Substitutions in a nanobody modelled against a threonine/serine exporter family protein

The target was a threonine/serine exporter family protein from Enterocloster aldenensis.

Target sequence: MEVSRYLDLFVDIGQAMLEAGAGIHRVEDTIYRLCGAYGLGRADIFAIRSLILVTIREDTGKSYTDSRRIYGIGTNMARLEELNALSRYICRERPEAAEIDSEKGRMRGEEDEGKI

Starting nanobody, numbered sequentially and not by an antibody scheme: QVQLVESGGGLVQAGGSLRLSCAASGRTPIIFSYGWFRQAPGKEREIVGAIIPILEKTYYADSVRGRVTISRDYAQNTVYLQMNSLKPEDTAVYYCAASTDLTTRVSTDEDEYRYWGQGTQVTVSS

Predicted starting complex, target first:
Amino acid sequence: MEVSRYLDLFVDIGQAMLEAGAGIHRVEDTIYRLCGAYGLGRADIFAIRSLILVTIREDTGKSYTDSRRIYGIGTNMARLEELNALSRYICRERPEAAEIDSEKGRMRGEEDEGKI
Amino acid sequence: QVQLVESGGGLVQAGGSLRLSCAASGRTPIIFSYGWFRQAPGKEREIVGAIIPILEKTYYADSVRGRVTISRDYAQNTVYLQMNSLKPEDTAVYYCAASTDLTTRVSTDEDEYRYWGQGTQVTVSS
Repeated sequence: MEVSRYLDLFVDIGQAMLEAGAGIHRVEDTIYRLCGAYGLGRADIFAIRSLILVTIREDTGKSYTDSRRIYGIGTNMARLEELNALSRYICRERPEAAEIDSEKGRMRGEEDEGKI
Repeated sequence: QVQLVESGGGLVQAGGSLRLSCAASGRTPIIFSYGWFRQAPGKEREIVGAIIPILEKTYYADSVRGRVTISRDYAQNTVYLQMNSLKPEDTAVYYCAASTDLTTRVSTDEDEYRYWGQGTQVTVSS
């Protein structure tokens, strides 16, 4: 189980939800359920409008932490509905995560900022 | 099964614009990633750009950066490749590709994309 990779993805989803206007408790609950669905360990989730912080603690004592600064919150109900549907799908089907970013992201630094 | 159908290819003069569409259909889980690839005659197939629509993450190859934009139409389950300021070297068959694998970053590796469309020809005349 690659805990840090799944944690990074689940925090990405939580960040997207918060930016689309989801309530803080909804964001925390979503991350908690995603972590639980994959058995990542005991999740402590703290979210405020400017920050999401998640710590996973395994029974072995090993821990993983991910944090995300939030710069802006809007309102996008269509995106929020789709994010909610995605999170339910992930919890139900538990698809595998791809091993993409370890080679490309570190070597290139080429992520575009041109969002649509 | 996921079925991808590209459309919008054709002949265009240099400096012009063209928008390709990729429509996804069939019974499938959520498509998480789309990639646009192209293959010019006698060359290897190469990435043009990719997107993880729900996370709003994109990648564009250096050869097209600033001239192309990938977008999604949530209502029609369609991804677009808008190409502007087209050059004769953009002449190629363009392919839409998709993956249902979860990821935090877009992939530029064609082996990460399981589903492929048939391709659509783009020809840019000088």

Binding was never measured; every structure and outcome here is a computed prediction.

1. The variant P29L/I54M/L102M was a poorer predicted binder than the starting nanobody, which remained the parent sequence. It exchanged one nonpolar residue for another in each of the three binding loops, CDR1, CDR2 and CDR3. Neither molecule could be placed reliably on the target, so no contact explained the difference.

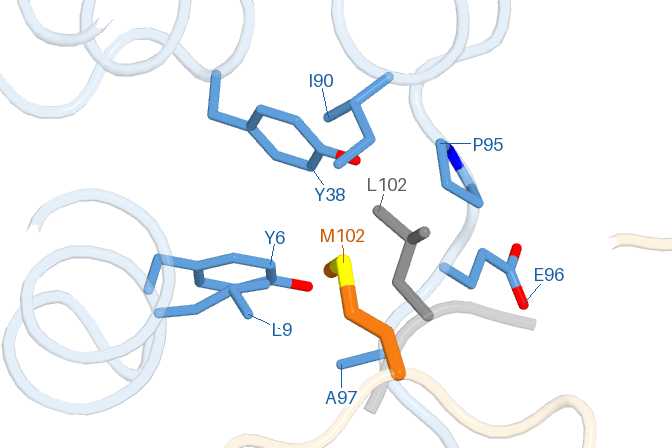
L102M with target Leu9, Ile90 and Pro95; close-ups show the old side chain in gray, the new one in orange and target residues in blue. In every panel, a dashed line is a polar contact in that particular model; the text follows the consensus of the predictions, so the two can differ.

2. F32L/T58V/L102Y/T108S was disfavored by the calculation. It removed an aromatic ring from CDR1, added one to CDR3 and replaced two threonines with other small residues. The binding orientation remained uncertain, and the substitutions were dropped.

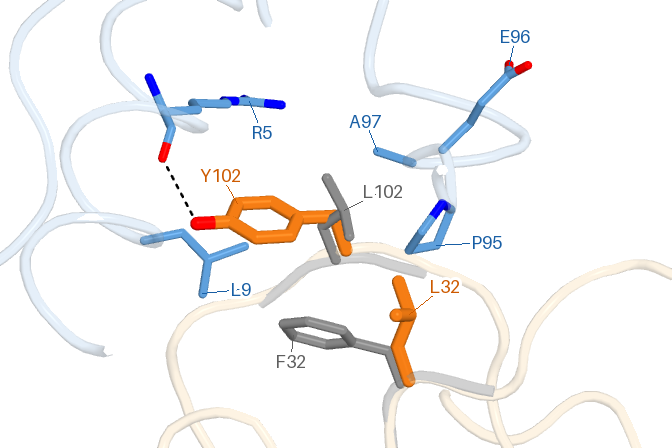
L102Y and F32L, with target Arg5, Leu9 and Pro95.

3. With I30D/F32G/S107G/E112H, predicted affinity was lower. CDR1 lost two hydrophobic side chains, and CDR3 lost a negative charge. The new glycines may have loosened both loops, but there was no dependable interface from which to judge.

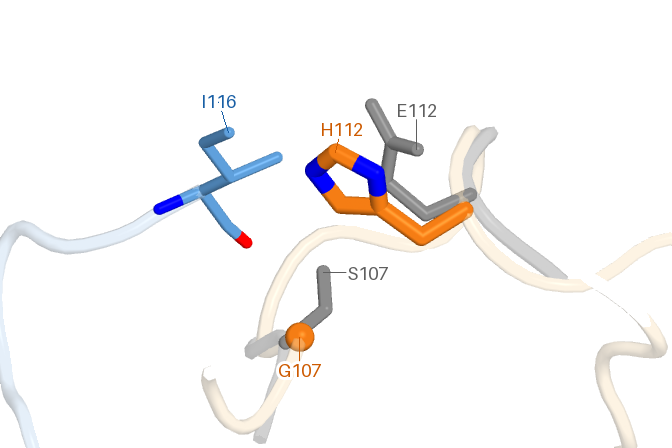
E112H and S107G, with target Ile116.

4. I54D/L55I was expected to be a weaker binder. In a hydrophobic pair in CDR2, one residue became acidic and the other changed its branching. Burying a carboxylate is costly, although without a settled orientation this explanation was conjecture.

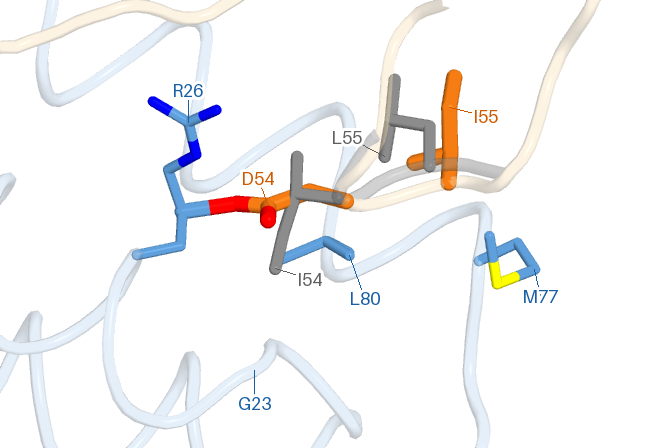
I54D and L55I, with target Arg26, Met77 and Leu80.

5. The calculation disfavored L55R/S107K. Long, positively charged side chains in CDR2 and CDR3 produced no well-defined complex, and the starting nanobody remained the parent sequence.

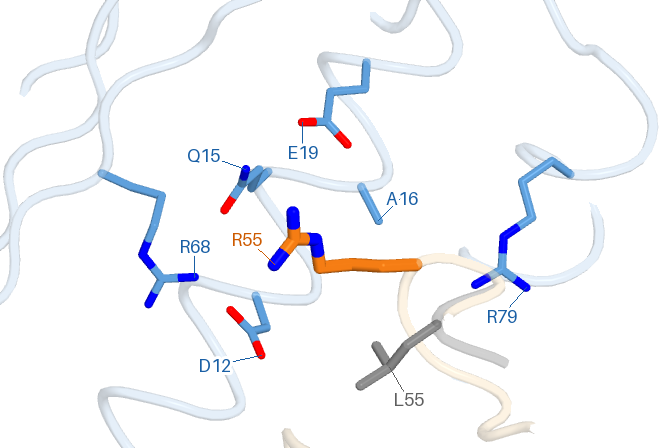
L55R, with target Asp12, Ala16, Glu19 and Arg79.

6. With F32M/L55F/Y59R/T104R, the modelled interface improved greatly, and the nanobody took up a definite position against the target's helices. Its Met32 rested on target Leu86, while its Phe55 covered target Leu9, Asp12 and Ile13, matching nonpolar side chains to a largely nonpolar surface. Binder Arg59 lay against target Lys115 and Ile116. Binder Arg104 contacted target Asp8, Leu9 and Ile100 and formed a salt bridge with Asp12, although it also approached the like charge of target Arg68. No single substitution could be credited, and all four passed into the new parent sequence.

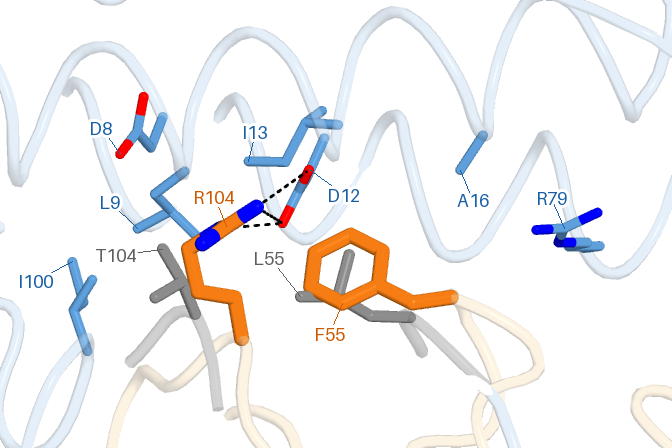
T104R and L55F, with target Asp8, Leu9, Asp12 and Ile13.

7. I30L/R59Y/L102M was a far poorer predicted binder. In the parent sequence, Ile30 had rested on target Ala85 and Leu86, Arg59 on target Lys115 and Ile116, and Leu102 among target Leu9, Ile90 and Pro95. The variant had no reliable placement and was discarded. Either the reshaping of two hydrophobic contacts or the removal of the arginine could have been responsible.

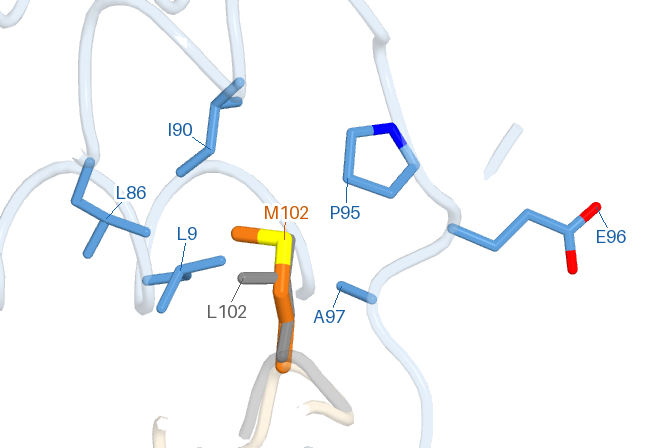
L102M, with target Leu9, Leu86, Ile90 and Pro95.

8. For P29I/E112R, predicted affinity was much lower. Binder Pro29 had contacted target Tyr89, and binder Glu112 had been near the like charge of target Glu99. Reversing that charge might have relieved a repulsion, yet the complex became ill defined. The old contacts did not readily explain so large a loss.

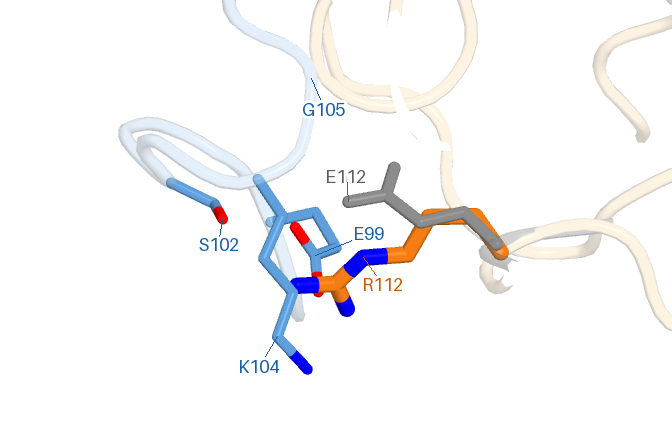
E112R, with target Glu99, Ser102 and Lys104.

9. R59Y/T103S/R104S/V106P was strongly disfavored by the calculation. Binder Thr103 and Val106 had only grazed the target, whereas both arginines had made firmer contacts, including the salt bridge to target Asp12. Losing one or both arginines was a plausible cause, but the variant gave no trustworthy complex to examine.

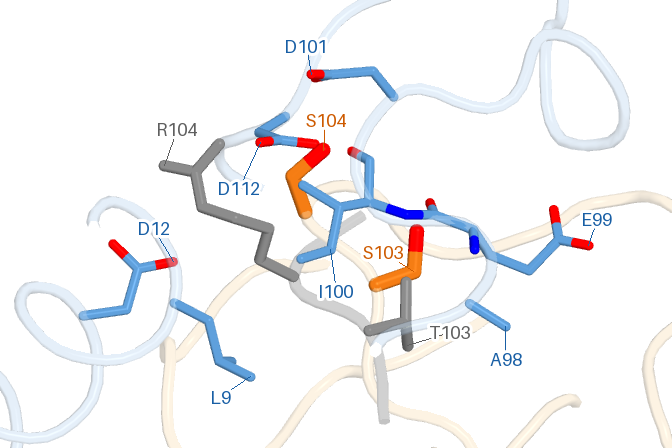
R104S and T103S, with target Leu9, Asp12, Ala98 and Ile100.

10. P29L/R59W was expected to be a much weaker binder. It replaced the rigid proline beside target Tyr89 and put a bulky, neutral ring where binder Arg59 had met target Lys115 and Ile116. No clear orientation survived, so the two effects could not be separated. Variant 6 remained the parent sequence.

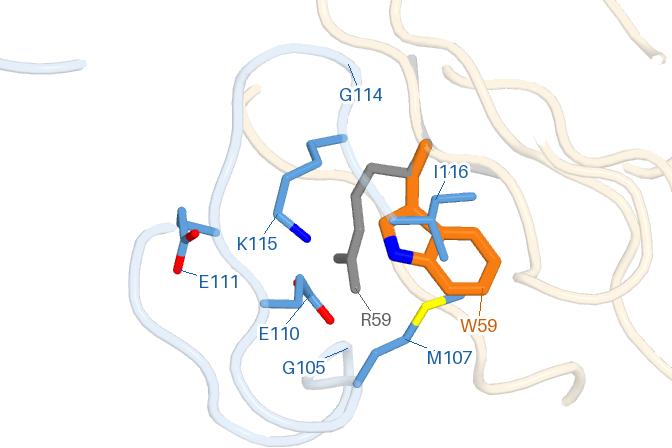
R59W, with target Glu110, Lys115 and Ile116.

11. With P53F/L102V/V106L/T108A, the modelled interface deteriorated sharply, and the nanobody's position became uncertain. Of the four original binder residues, only Leu102 had made substantial contact, with target Leu9, Ile90 and Pro95. Valine may have been too short for that patch, or the large ring replacing binder Pro53 may have disturbed CDR2.

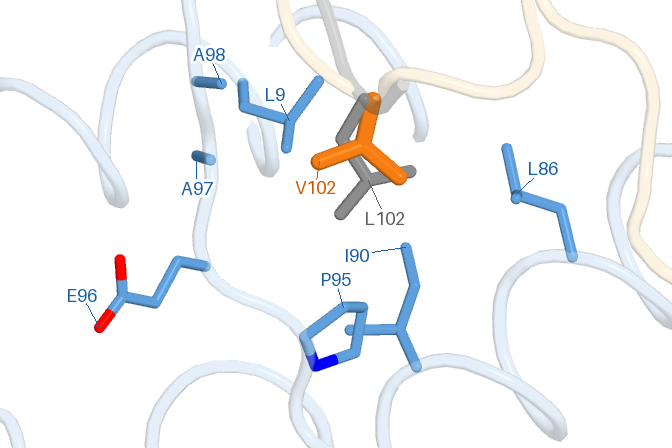
L102V, with target Leu9, Ile90, Pro95 and Ala97.

12. F55L/E112F was a much poorer predicted binder. Binder Leu55 still touched target Asp12 but lacked the ring's contacts with Leu9 and Ile13. The nanobody shifted, separating its Met32 from target Leu86 and bringing its Arg72 near the like charge of target Arg79. There were gains too: binder Phe112 met target Ala98 and Ile100, and binder Leu102 formed a backbone hydrogen bond with target Glu96. These apparently did not make up for the lost packing on the helices.

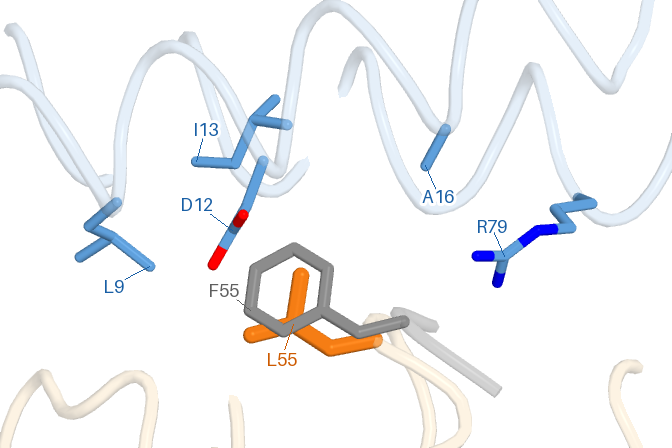
F55L, with target Leu9, Asp12 and Ile13.

13. The calculation strongly disfavored P29V/I30V/E56L. The valines altered CDR1 where it had met target Ala85, Leu86 and Tyr89, and leucine could not reproduce the salt bridge from binder Glu56 to target Arg79. Although the substitution also removed a charge near target Glu19, no defined complex remained. Lost charge pairing and poorer CDR1 packing were both possible causes.

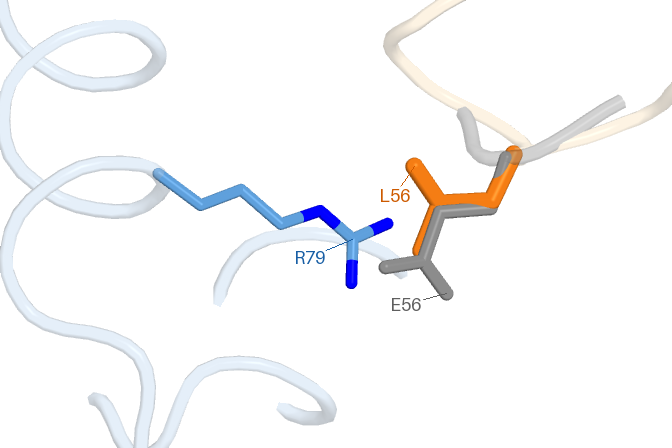
E56L, with target Arg79.

14. With R59Y/R104S, predicted affinity was far lower. The nanobody adopted a different orientation, in which its Tyr59 had no persistent contact and its Ser104 made a backbone hydrogen bond with target Glu81. The arginines' former contacts, including those with target Asp12, Lys115 and Ile116, were gone. As in variants 7 and 9, R59Y accompanied a large loss, suggesting that binder Arg59 helped to maintain the orientation.

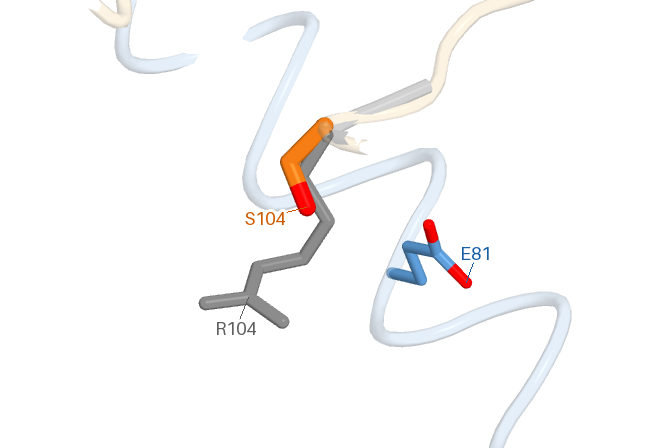
R104S, with target Glu81.

15. F55Y/T103V/R104F was expected to be a far weaker binder. It added a hydroxyl to the ring that had covered target Leu9 and Ile13, and made two CDR3 residues nonpolar, one of them formerly beside target Asp8 and Asp12. Polarity may have been mismatched at both sites, although the variant could not be positioned well enough to tell.

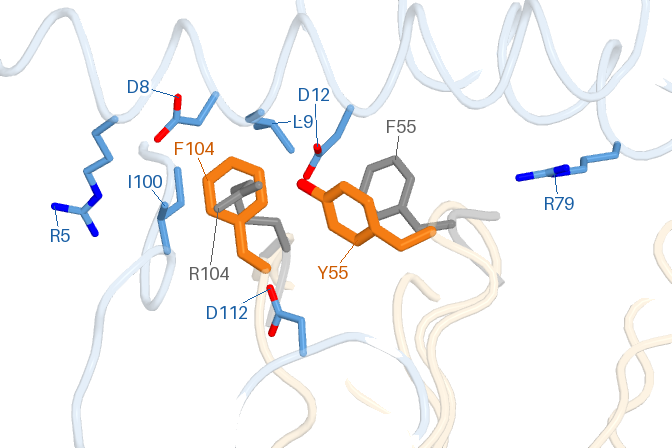
R104F and F55Y, with target Asp8, Leu9 and Asp12.

16. For I30E/P53I/I54V/R105Y, the modelled interface deteriorated. The nanobody shifted, and its Glu30 lay against target Tyr89 instead of Ala85 and Leu86, perhaps because that nonpolar patch suited a charge poorly. Binder Val54 kept target Leu86 but exchanged Glu82 and Leu83 for Asp12 and Ile13, while binder Phe55 lost target Leu9 and Ile13. Binder Ile53 joined residue 54 in backbone hydrogen bonding to target Arg79, and binder residue 105 moved from target Asp101 to Arg106. Variant 6 was kept as the parent sequence.

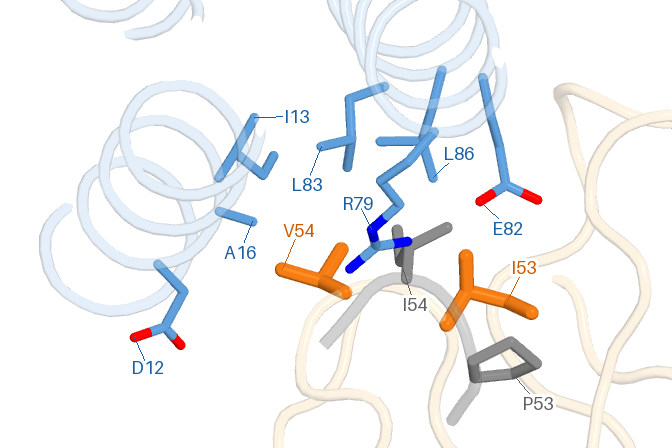
I54V and P53I, with target Asp12, Ile13, Arg79 and Leu86.

17. P53A/I54M/D101R was a better predicted binder and became the parent sequence. Binder Met54 preserved isoleucine's contacts with target Glu82, Leu83 and Leu86 and its backbone hydrogen bond to Arg79. Binder Ala53, like the proline, made no lasting contact, while binder Arg101 newly brushed target Ala98. Elsewhere, binder Tyr74 gained a hydrogen bond to target Arg79, binder Glu56 moved away from target Glu19, and binder Pro29 left target Tyr89. A more flexible CDR2 may have settled more comfortably, but the contributions were not separated, and I54M had also been part of the disfavored variant 1.

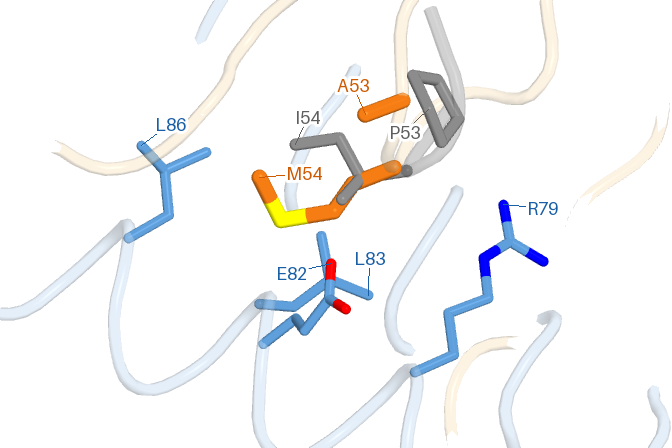
I54M and P53A, with target Arg79, Glu82, Leu83 and Leu86.

18. With R104S/V106P, predicted affinity was higher, and both substitutions were kept. In the parent sequence, Arg104 had formed salt bridges with target Asp8 and Asp12 while lying near target Arg68. Serine gave up those bridges, hydrogen bonded to target Asp8 and retained contact with Leu9. Binder residue 106 had no steady contact before or after. Relief of repulsion or a stiffer CDR3 may have helped. Both substitutions had appeared in variant 9, and R104S in variant 14, but alongside R59Y and in an earlier parent sequence, so those losses had not shown Arg104 to be indispensable.

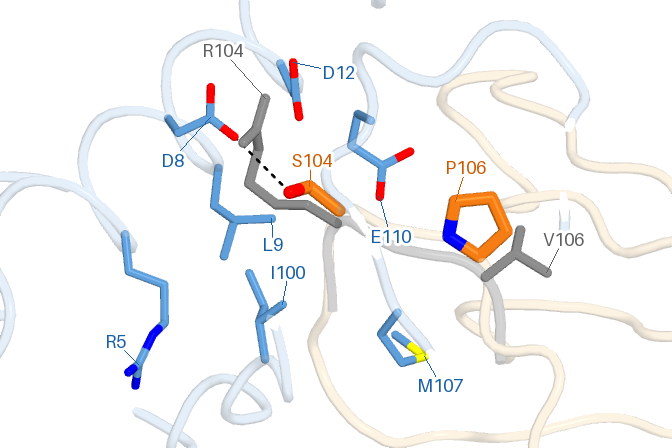
R104S and V106P, with target Asp8, Leu9, Asp12 and Ile100.

Variant 18 was the best design overall and a far better predicted binder than the starting nanobody, from which it differed by F32M/P53A/I54M/L55F/Y59R/D101R/T104S/V106P.

Final sequence: QVQLVESGGGLVQAGGSLRLSCAASGRTPIIMSYGWFRQAPGKEREIVGAIIAMFEKTRYADSVRGRVTISRDYAQNTVYLQMNSLKPEDTAVYYCAASTRLTSRPSTDEDEYRYWGQGTQVTVSS

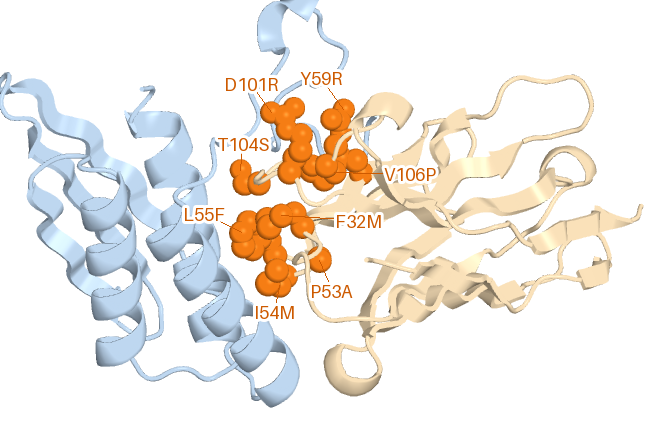
The final complex, with the target in pale blue, the binder in pale orange and side chains that differ from the start as orange spheres.

The predictions favored a binder that covered the target's nonpolar helical surface with all three loops. Binder Ile30 and Met32 gathered around target Leu86, Met54 lay on target Leu83 and Leu86, Phe55 on target Leu9 and Ile13, and Leu102 on target Leu9 and Ile90. These positions appeared to call for sizeable hydrophobic side chains, with a plain aromatic ring at 55.

Around this core, the favored design paired polar groups. Binder Glu56 and Tyr74 engaged target Arg79, binder Arg27 and Arg72 formed salt bridges with target Glu82, and binder Lys57 formed one with target Asp12. A small hydrogen-bonding residue at binder position 104 sufficed for target Asp8 when accompanied by Pro106. Every variant that removed binder Arg59 was strongly disfavored, although the final contacts did not explain why.

The calculations weighed against variants that put acidic residues at binder positions 30 or 54, shortened Leu102, or replaced Pro29, Phe55 or Glu56. Because every variant combined substitutions, these preferences remained inferences about each position.